Scientist: A tyrosine on a strand of the target, a bacterial DUF2283 domain-containing protein, sits against our nanobody's CDR3 loop. Here are the sequences, each numbered sequentially rather than by an antibody scheme.

Target: MQITYDREVDALYIRFLKATVTTREVAEGIAVDYAADGRVAGIEILDANKRLKDLEVLRHVVFEETGPDTSTPT

Starting nanobody: QVQLVESGGGLVQPGGSLRLSCAASGFPFNKFNMGWFRQDPGKEREFVAALSASGSTTAYADSVKGRFTISRDNAKNTLYLQMNNPKPEDTAVYYCARYLPGIMDDDTENVLYWGQGTQVTVSS

Predicted complex (target, then binder):
Amino acid sequence: MQITYDREVDALYIRFLKATVTTREVAEGIAVDYAADGRVAGIEILDANKRLKDLEVLRHVVFEETGPDTSTPT
Amino acid sequence: QVQLVESGGGLVQPGGSLRLSCAASGFPFNKFNMGWFRQDPGKEREFVAALSASGSTTAYADSVKGRFTISRDNAKNTLYLQMNNPKPEDTAVYYCARYLPGIMDDDTENVLYWGQGTQVTVSS
């Protein structure tokens, strides 16, 4: 996963997958990039400071797997 | 729908000039870094030039530096490549490129959209 932020134009991108994309705007300044097979390849957020109150949270990413752990043997 | 449509290609003599245009639609053009790449048949696409969203920062391949100029008109949603003093080795299909937000470099994997290409032929 790649996250980029352009300070000059206040644009944020979250990339999940390298693919040729079709972009669909889902709200003003927010778009989803889809791969040909329908998977989400990326998310574009324009005017990111306006839409996201505090971009410094991007420096503190926490990934937690929640729900039942089915990989534990008995 | 994001569209990039190149125009202005054709036949040019060495030492002449040619200006390529790329008409952009379907996205806020002034928020995206843009570039030009080129491709010979059977080869990978080669970086030519890139320009930041505001137009304040440029990058050029060494082979074109001092001869080509990238520019943009954000009011017209148009990217340009001014090709001065073209050489036979500049013969290629030229592609307009929209980078992913926040990146501007020579890596084709950082380009999200390509135009259809316009042929430039420099006579030998």
């Amino acid at each position: 996963m790649q996250i980029t932020y352009d300070r000059e134009v206040d644009a944020l991108y979250i990339r999940f997958l390298k693919a040729t994309v079709t972009t669909r705007e889902v709200a003003e300044g927010i778009a989803v990039d889809y791969a040909a097979d329908g998977r989400v390849a990326g998310i574009e957020i324009l005017d990111a400071n306006k839409r996201l109150k505090d971009l410094e949270v991007l420096r503190h990413v926490v990934f937690e797997e929640t729900g039942p752990d089915t990989s534990t043997p008995t | 729908q994001v569209q990039l449509v190149e125009s202005g290609g054709g036949l040019v003599q060495p030492g002449g000039s040619l200006r390529l245009s790329c008409a952009a639609s379907g996205f806020p053009f002034n928020k995206f870094n843009m570039g030009w790449f080129r491709q010979d048949p059977g080869k990978e696409r080669e970086f030519v030039a890139a320009l930041s969203a505001s137009g304040s920062t440029t990058a050029y391949a060494d082979s074109v530096k001092g001869r080509f100029t990238i520019s943009r008109d954000n009011a017209k949603n148009t990217l340009y490549l001014q090709m001065n003093n073209p050489k036979p080795e500049d013969t290629a299909v030229y592609y307009c490129a929209r980078y992913l937000p926040g990146i501007m470099d020579d890596d084709t994997e950082n380009v999200l959209y390509w135009g259809q290409g316009t042929q430039v032929t420099v006579s030998s």

Colleague: That is the target's Y13, touched by the binder's L100, P101 and L112. CDR1 meets the target's V9, L46 and D47, and CDR2 reaches its E8. Every structure and binding outcome here is computed, with nothing measured.

Scientist: Each round puts binder swaps into the incumbent, the best design so far. Does I103G leave binding unchanged?

Colleague: Yes, essentially unchanged in the prediction. I103 in CDR3 rests on the target's T4, and glycine, with no side chain, gives that up. The binder's K31 also loses its hydrogen bond to the backbone of target V9. This design seems to tolerate both losses, but the starting sequence stays the incumbent.

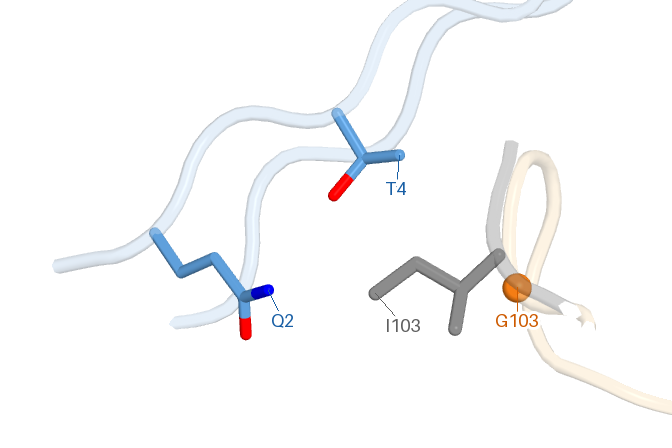
I103G near the target's Q2 and T4, with the old side chain gray, the new one orange and target residues blue. Throughout, dashed lines are the polar contacts of just the one model drawn; some don't hold up in repeat predictions, and the text doesn't count them.

Scientist: Would S54L+R98Y+L100Q be a step backward?

Colleague: Yes, predicted binding worsens sharply. Originally S54 hydrogen-bonds to the target's E8, R98 forms a salt bridge with its E44, and L100 lies against Y13 and R15. The swaps remove a hydroxyl, a positive charge and a hydrophobic side chain. Any could matter, and the variant has no reliable pose to inspect.

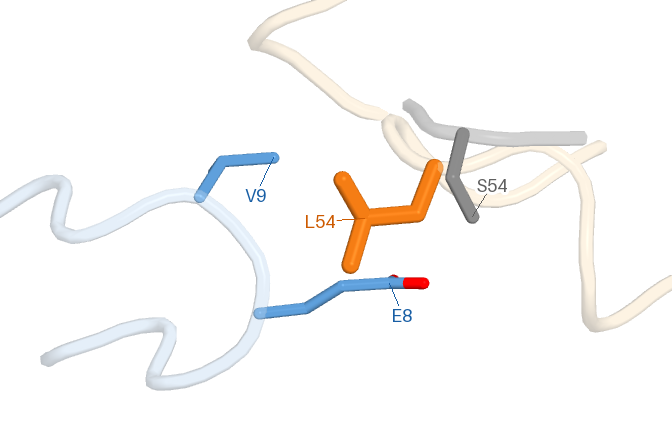
S54L beside the target's E8 and V9, with the variant laid onto the earlier design's pose.

Scientist: Is the interaction likely to be reinforced by S56R+E109Q+N110H?

Colleague: No, likely undermined. S56 hydrogen-bonds to the target's E8, and N110 grazes its R15. E109 bonds through its backbone to R15 and pairs with the target's K18, a salt bridge that neutral glutamine cannot make. That may contribute, but the variant's placement is too uncertain to tell.

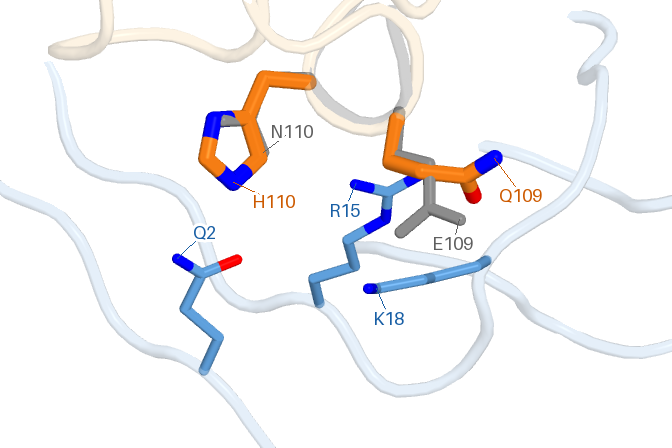
E109Q and N110H near the target's Q2, R15 and K18.

Scientist: Is L100I an upgrade over the incumbent?

Colleague: Yes, a large predicted upgrade, and it becomes the incumbent. Both side chains pack against the target's Y13 and R15, while the binder's L112 gains a backbone-to-backbone hydrogen bond with target V21. Isoleucine branches closer to the main chain than leucine, so I infer that it seats CDR3 better.

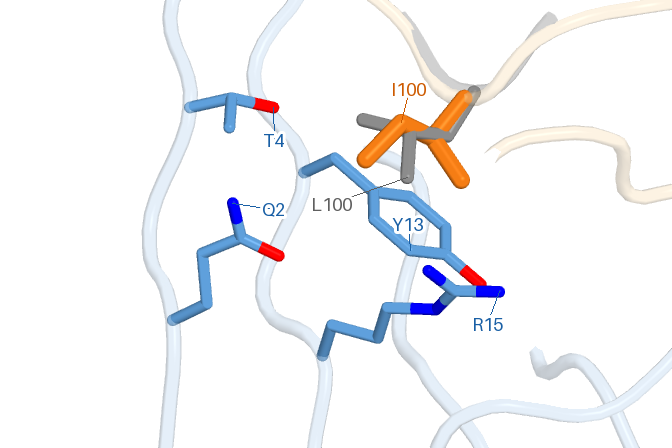
L100I with the target's Q2, T4, Y13 and R15.

Scientist: Does M104L+Y113F leave binding unchanged?

Colleague: No, computed binding goes up, and both swaps are carried forward. Position 104 has no lasting target contact either way. Y113 packs against and hydrogen-bonds to the target's V21 and T23, whereas phenylalanine, lacking the hydroxyl, only brushes V21. The binder's R98 now bonds to T23 instead. These contacts don't readily explain the gain, and neither swap can take sole credit.

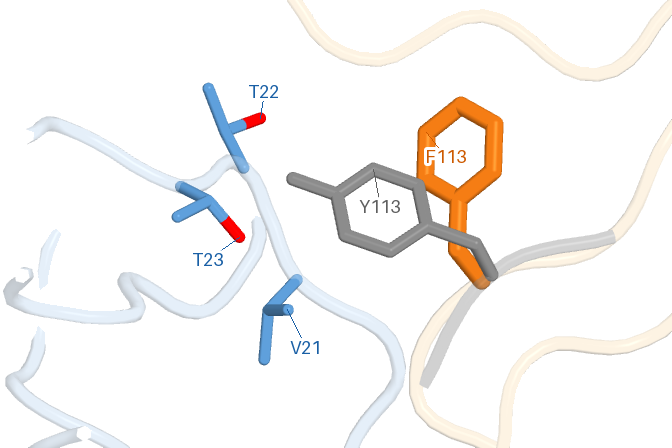
Y113F beside the target's V21, T22 and T23.

Scientist: Would I100L be a step backward?

Colleague: Yes, a long one in the model, so isoleucine stays. Leucine keeps the target's Y13 but loses R15, and the binder's R98 lets go of T23, although F113 settles onto target V21 and T22. Isoleucine beats leucine in both backgrounds, which suggests that shape matters here beyond hydrophobicity.

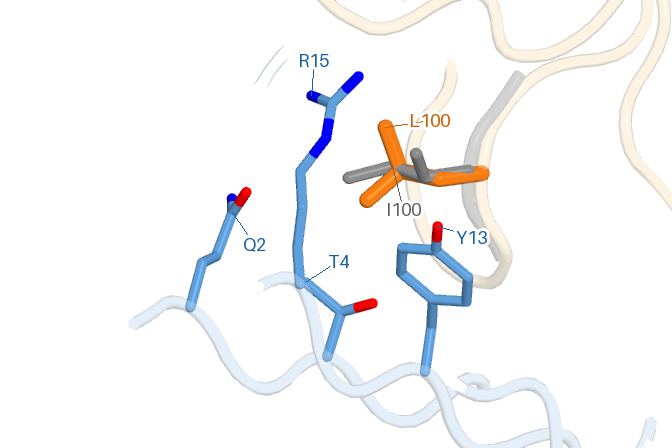
I100L with the target's Q2, T4, Y13 and R15.

Scientist: Is the interaction likely to be reinforced by I103G in the current incumbent?

Colleague: No, this time it is likely to be badly undermined. The contact with target T4 and K31's bond to V9 disappear as before. Now the binder's F32 also leaves E44 and its A53 leaves V9, though F113 gains packing on V21. Perhaps this version of the loop depends more on I103 to hold its position. A swap tolerated in one background can be costly in another.

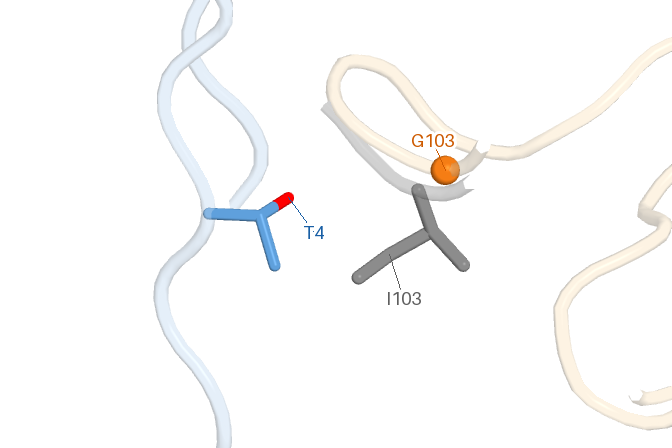
I103G next to the target's T4.

Scientist: Is P28T+T58S an upgrade?

Colleague: No, the prediction is a sideways move, and the incumbent stands. In CDR1, threonine leans on the target's L46 just as proline does. Position 58 in CDR2 stays out of steady contact. The binder's K31 adds packing on target V9, without evident benefit.

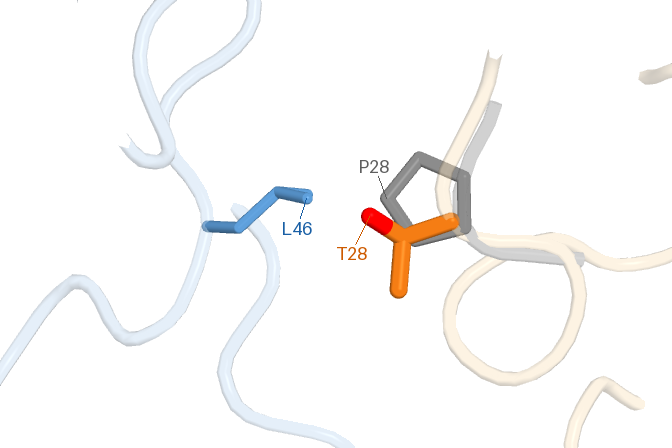
P28T against the target's L46.

Scientist: Does P28T+T57R+R98K leave binding unchanged?

Colleague: No, predicted binding goes up, giving a new incumbent. T28 keeps the target's L46, and K31 again packs on V9. T57 has no steady partner, but arginine reaches the target's E8 for a salt bridge. K98 retains the bridge to E44 while dropping the bond to T23. The added charge pair is a plausible cause, though no round isolates it.

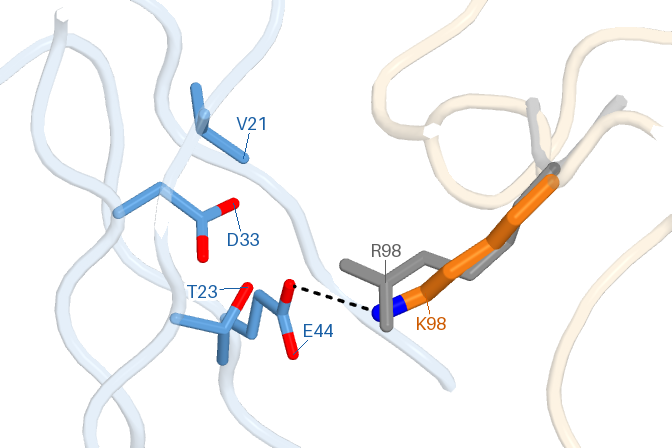
R98K among the target's V21, T23, D33 and E44.

Scientist: Would P101I+V111D+L112Q be a step backward?

Colleague: Yes, modelled binding worsens greatly, and no dependable pose emerges. In the incumbent, P101 fits against the target's A11 and Y13 and bonds through its backbone to T4. L112 covers Y13 and V21, while V111 is peripheral. Losing proline's rigidity or putting polar groups near that hydrophobic patch could each be responsible.

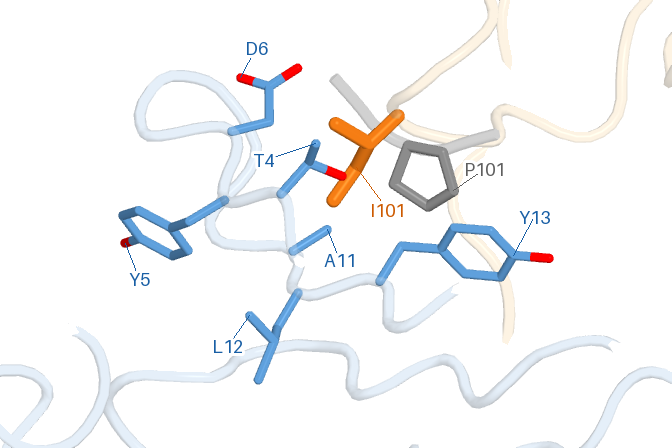
P101I near the target's T4, A11 and Y13.

Scientist: Is the interaction likely to be reinforced by V111Y+L112I?

Colleague: No, likely weakened. Tyrosine at 111 only skims the target's R15 and T20, much like valine. I112 keeps the packing and backbone bond with target V21 but no longer reaches Y13. Leucine's shape may be needed to span the two, although the tyrosine could share the blame.

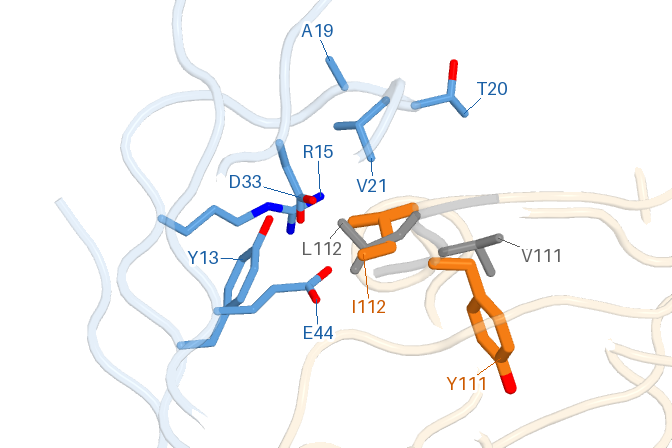
L112I and V111Y near the target's Y13, R15, T20 and V21.

Scientist: Is N33K+E109D an upgrade?

Colleague: No, a predicted downgrade. K33 in CDR1 turns a glancing contact with the target's D6 into a salt bridge, and the backbones of binder A53 and S54 gain bonds to E8. But the shorter D109 loses the bridge to target K18, R57 loses its bridge to E8, and N110 its hydrogen bond to R15. The losses seem to outweigh the gains.

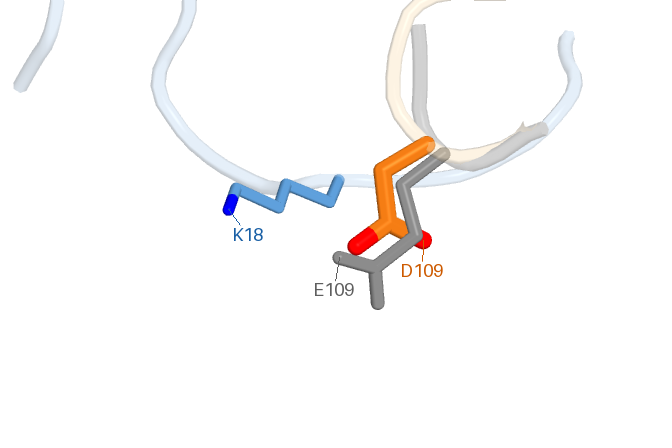
E109D beside the target's K18.

Scientist: Does F32M+N110L leave binding unchanged?

Colleague: No, it drops steeply in the model. F32 in CDR1 lies against the target's E44 and L46, while methionine hardly reaches E44. Leucine at 110 cannot reproduce asparagine's hydrogen bond to target R15. Either loss could matter, and a new bridge from binder R57 to D6 doesn't rescue the design.

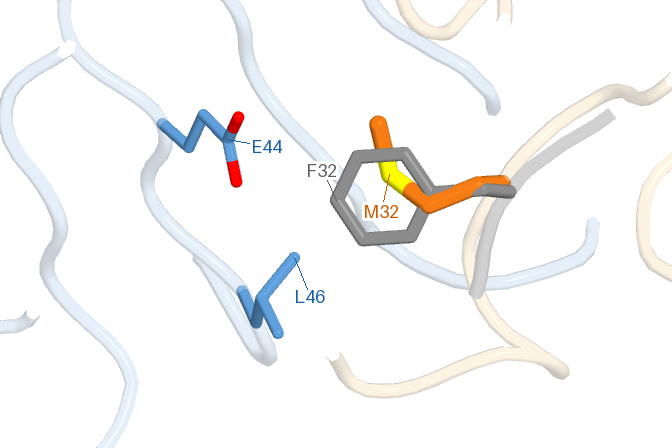
F32M near the target's E44 and L46.

Scientist: Would T28K+F32H+E109L be a step backward?

Colleague: Yes, binding is expected to worsen. K28 still touches the target's L46. H32 trades phenylalanine's packing for a hydrogen bond to E44. L109 keeps the backbone bond to R15 and still rests on K18, but has no charge to pair with it. Lost packing and the lost salt bridge are both suspects.

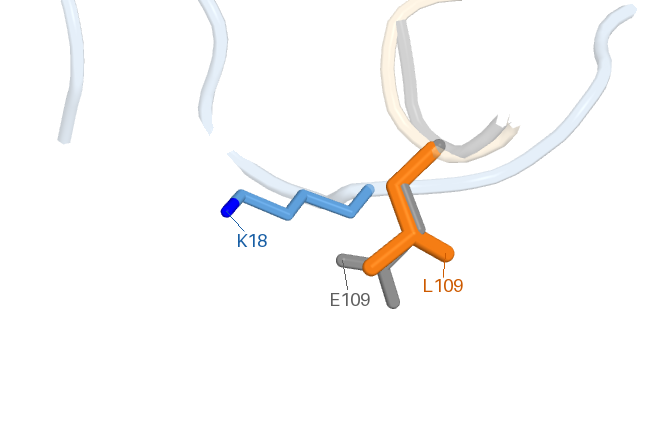
E109L beside the target's K18.

Scientist: Is the interaction likely to be reinforced by N110G+F113W?

Colleague: No, likely undermined. Glycine gives up the hydrogen bond to the target's R15 and may loosen the loop. The larger tryptophan packs onto target V21, but the binder's I103 comes off T4. Extra contact at one spot may be disturbing the fit elsewhere.

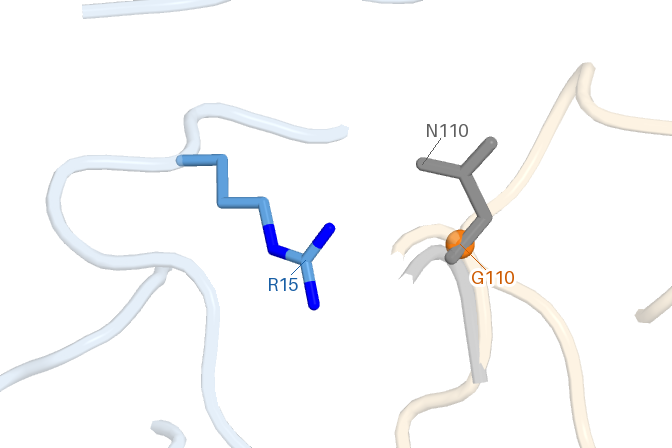
N110G near the target's R15.

Scientist: Is N110D an upgrade?

Colleague: No, it is computed to be a sideways move and isn't kept. Aspartate converts the hydrogen bond with the target's R15 into a salt bridge. Meanwhile the binder's T28 loses L46 and its R57 loses the bridge to E8, so the changes may cancel.

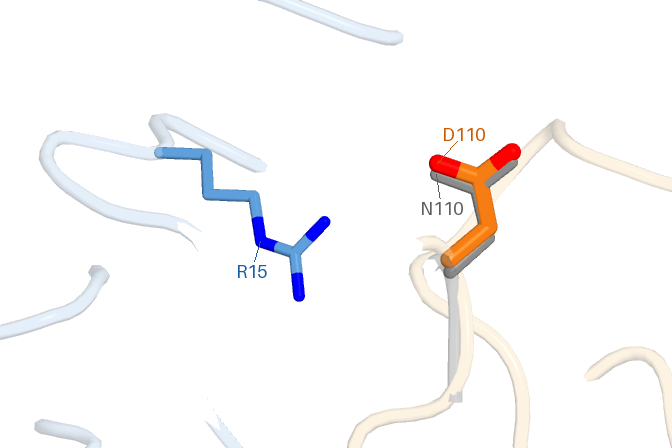
N110D beside the target's R15.

Scientist: Does S54T leave binding unchanged?

Colleague: Yes, about unchanged by prediction, so serine stays. Threonine preserves the hydrogen bond from CDR2 to the target's E8 and adds some packing there. Either small hydroxyl side chain appears adequate.

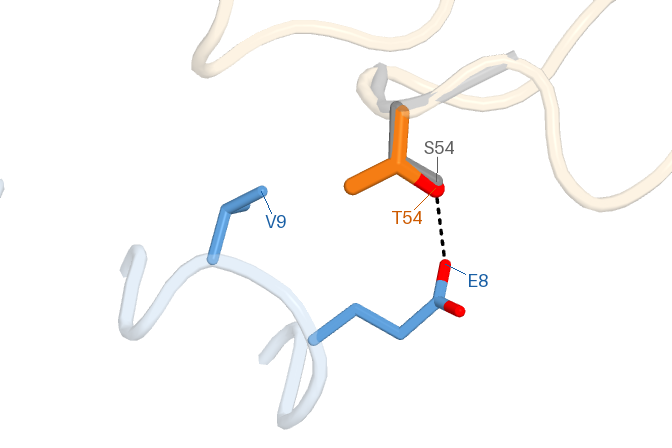
S54T next to the target's E8 and V9.

Scientist: Which design is best overall?

Colleague: The one carrying P28T+T57R+R98K+L100I+M104L+Y113F. It is predicted to bind far better than the start, with a confidently modelled interface.

Final nanobody: QVQLVESGGGLVQPGGSLRLSCAASGFTFNKFNMGWFRQDPGKEREFVAALSASGSRTAYADSVKGRFTISRDNAKNTLYLQMNNPKPEDTAVYYCAKYIPGILDDDTENVLFWGQGTQVTVSS

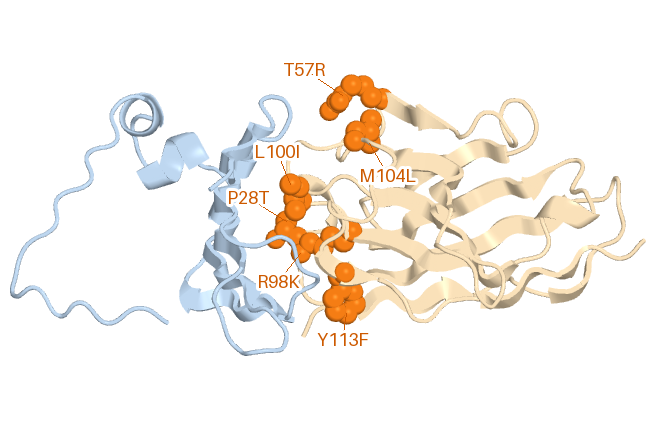
The whole final complex, with the target pale blue, the binder pale orange and side chains that differ from the start as orange spheres.

Scientist: So what does this target want from a binder?

Colleague: The predictions favor a closely fitted hydrophobic CDR3. The firmest evidence is for isoleucine at 100 against the target's Y13 and R15 and, in the improved background, I103 on T4. Combined swaps also point to keeping P101 against A11 and Y13, L112 spanning Y13 and V21, and F32 on E44 and L46.

Around that core, they favor matching polar groups: a positive side chain at 98 for the target's E44, glutamate at 109 for K18, and asparagine or aspartate at 110 for R15. The target's E8 is met by small hydroxyl side chains at 54 and 56, with arginine at 57 a possible help. The binder's K31 pairs with D47, though no swap tests it.

They argue against leucine at 100, glycine at 103 in the improved loop, and combinations that strip packing from Y13 or break the bridge to K18. An added salt bridge brings no predicted gain here when other contacts are lost along with it.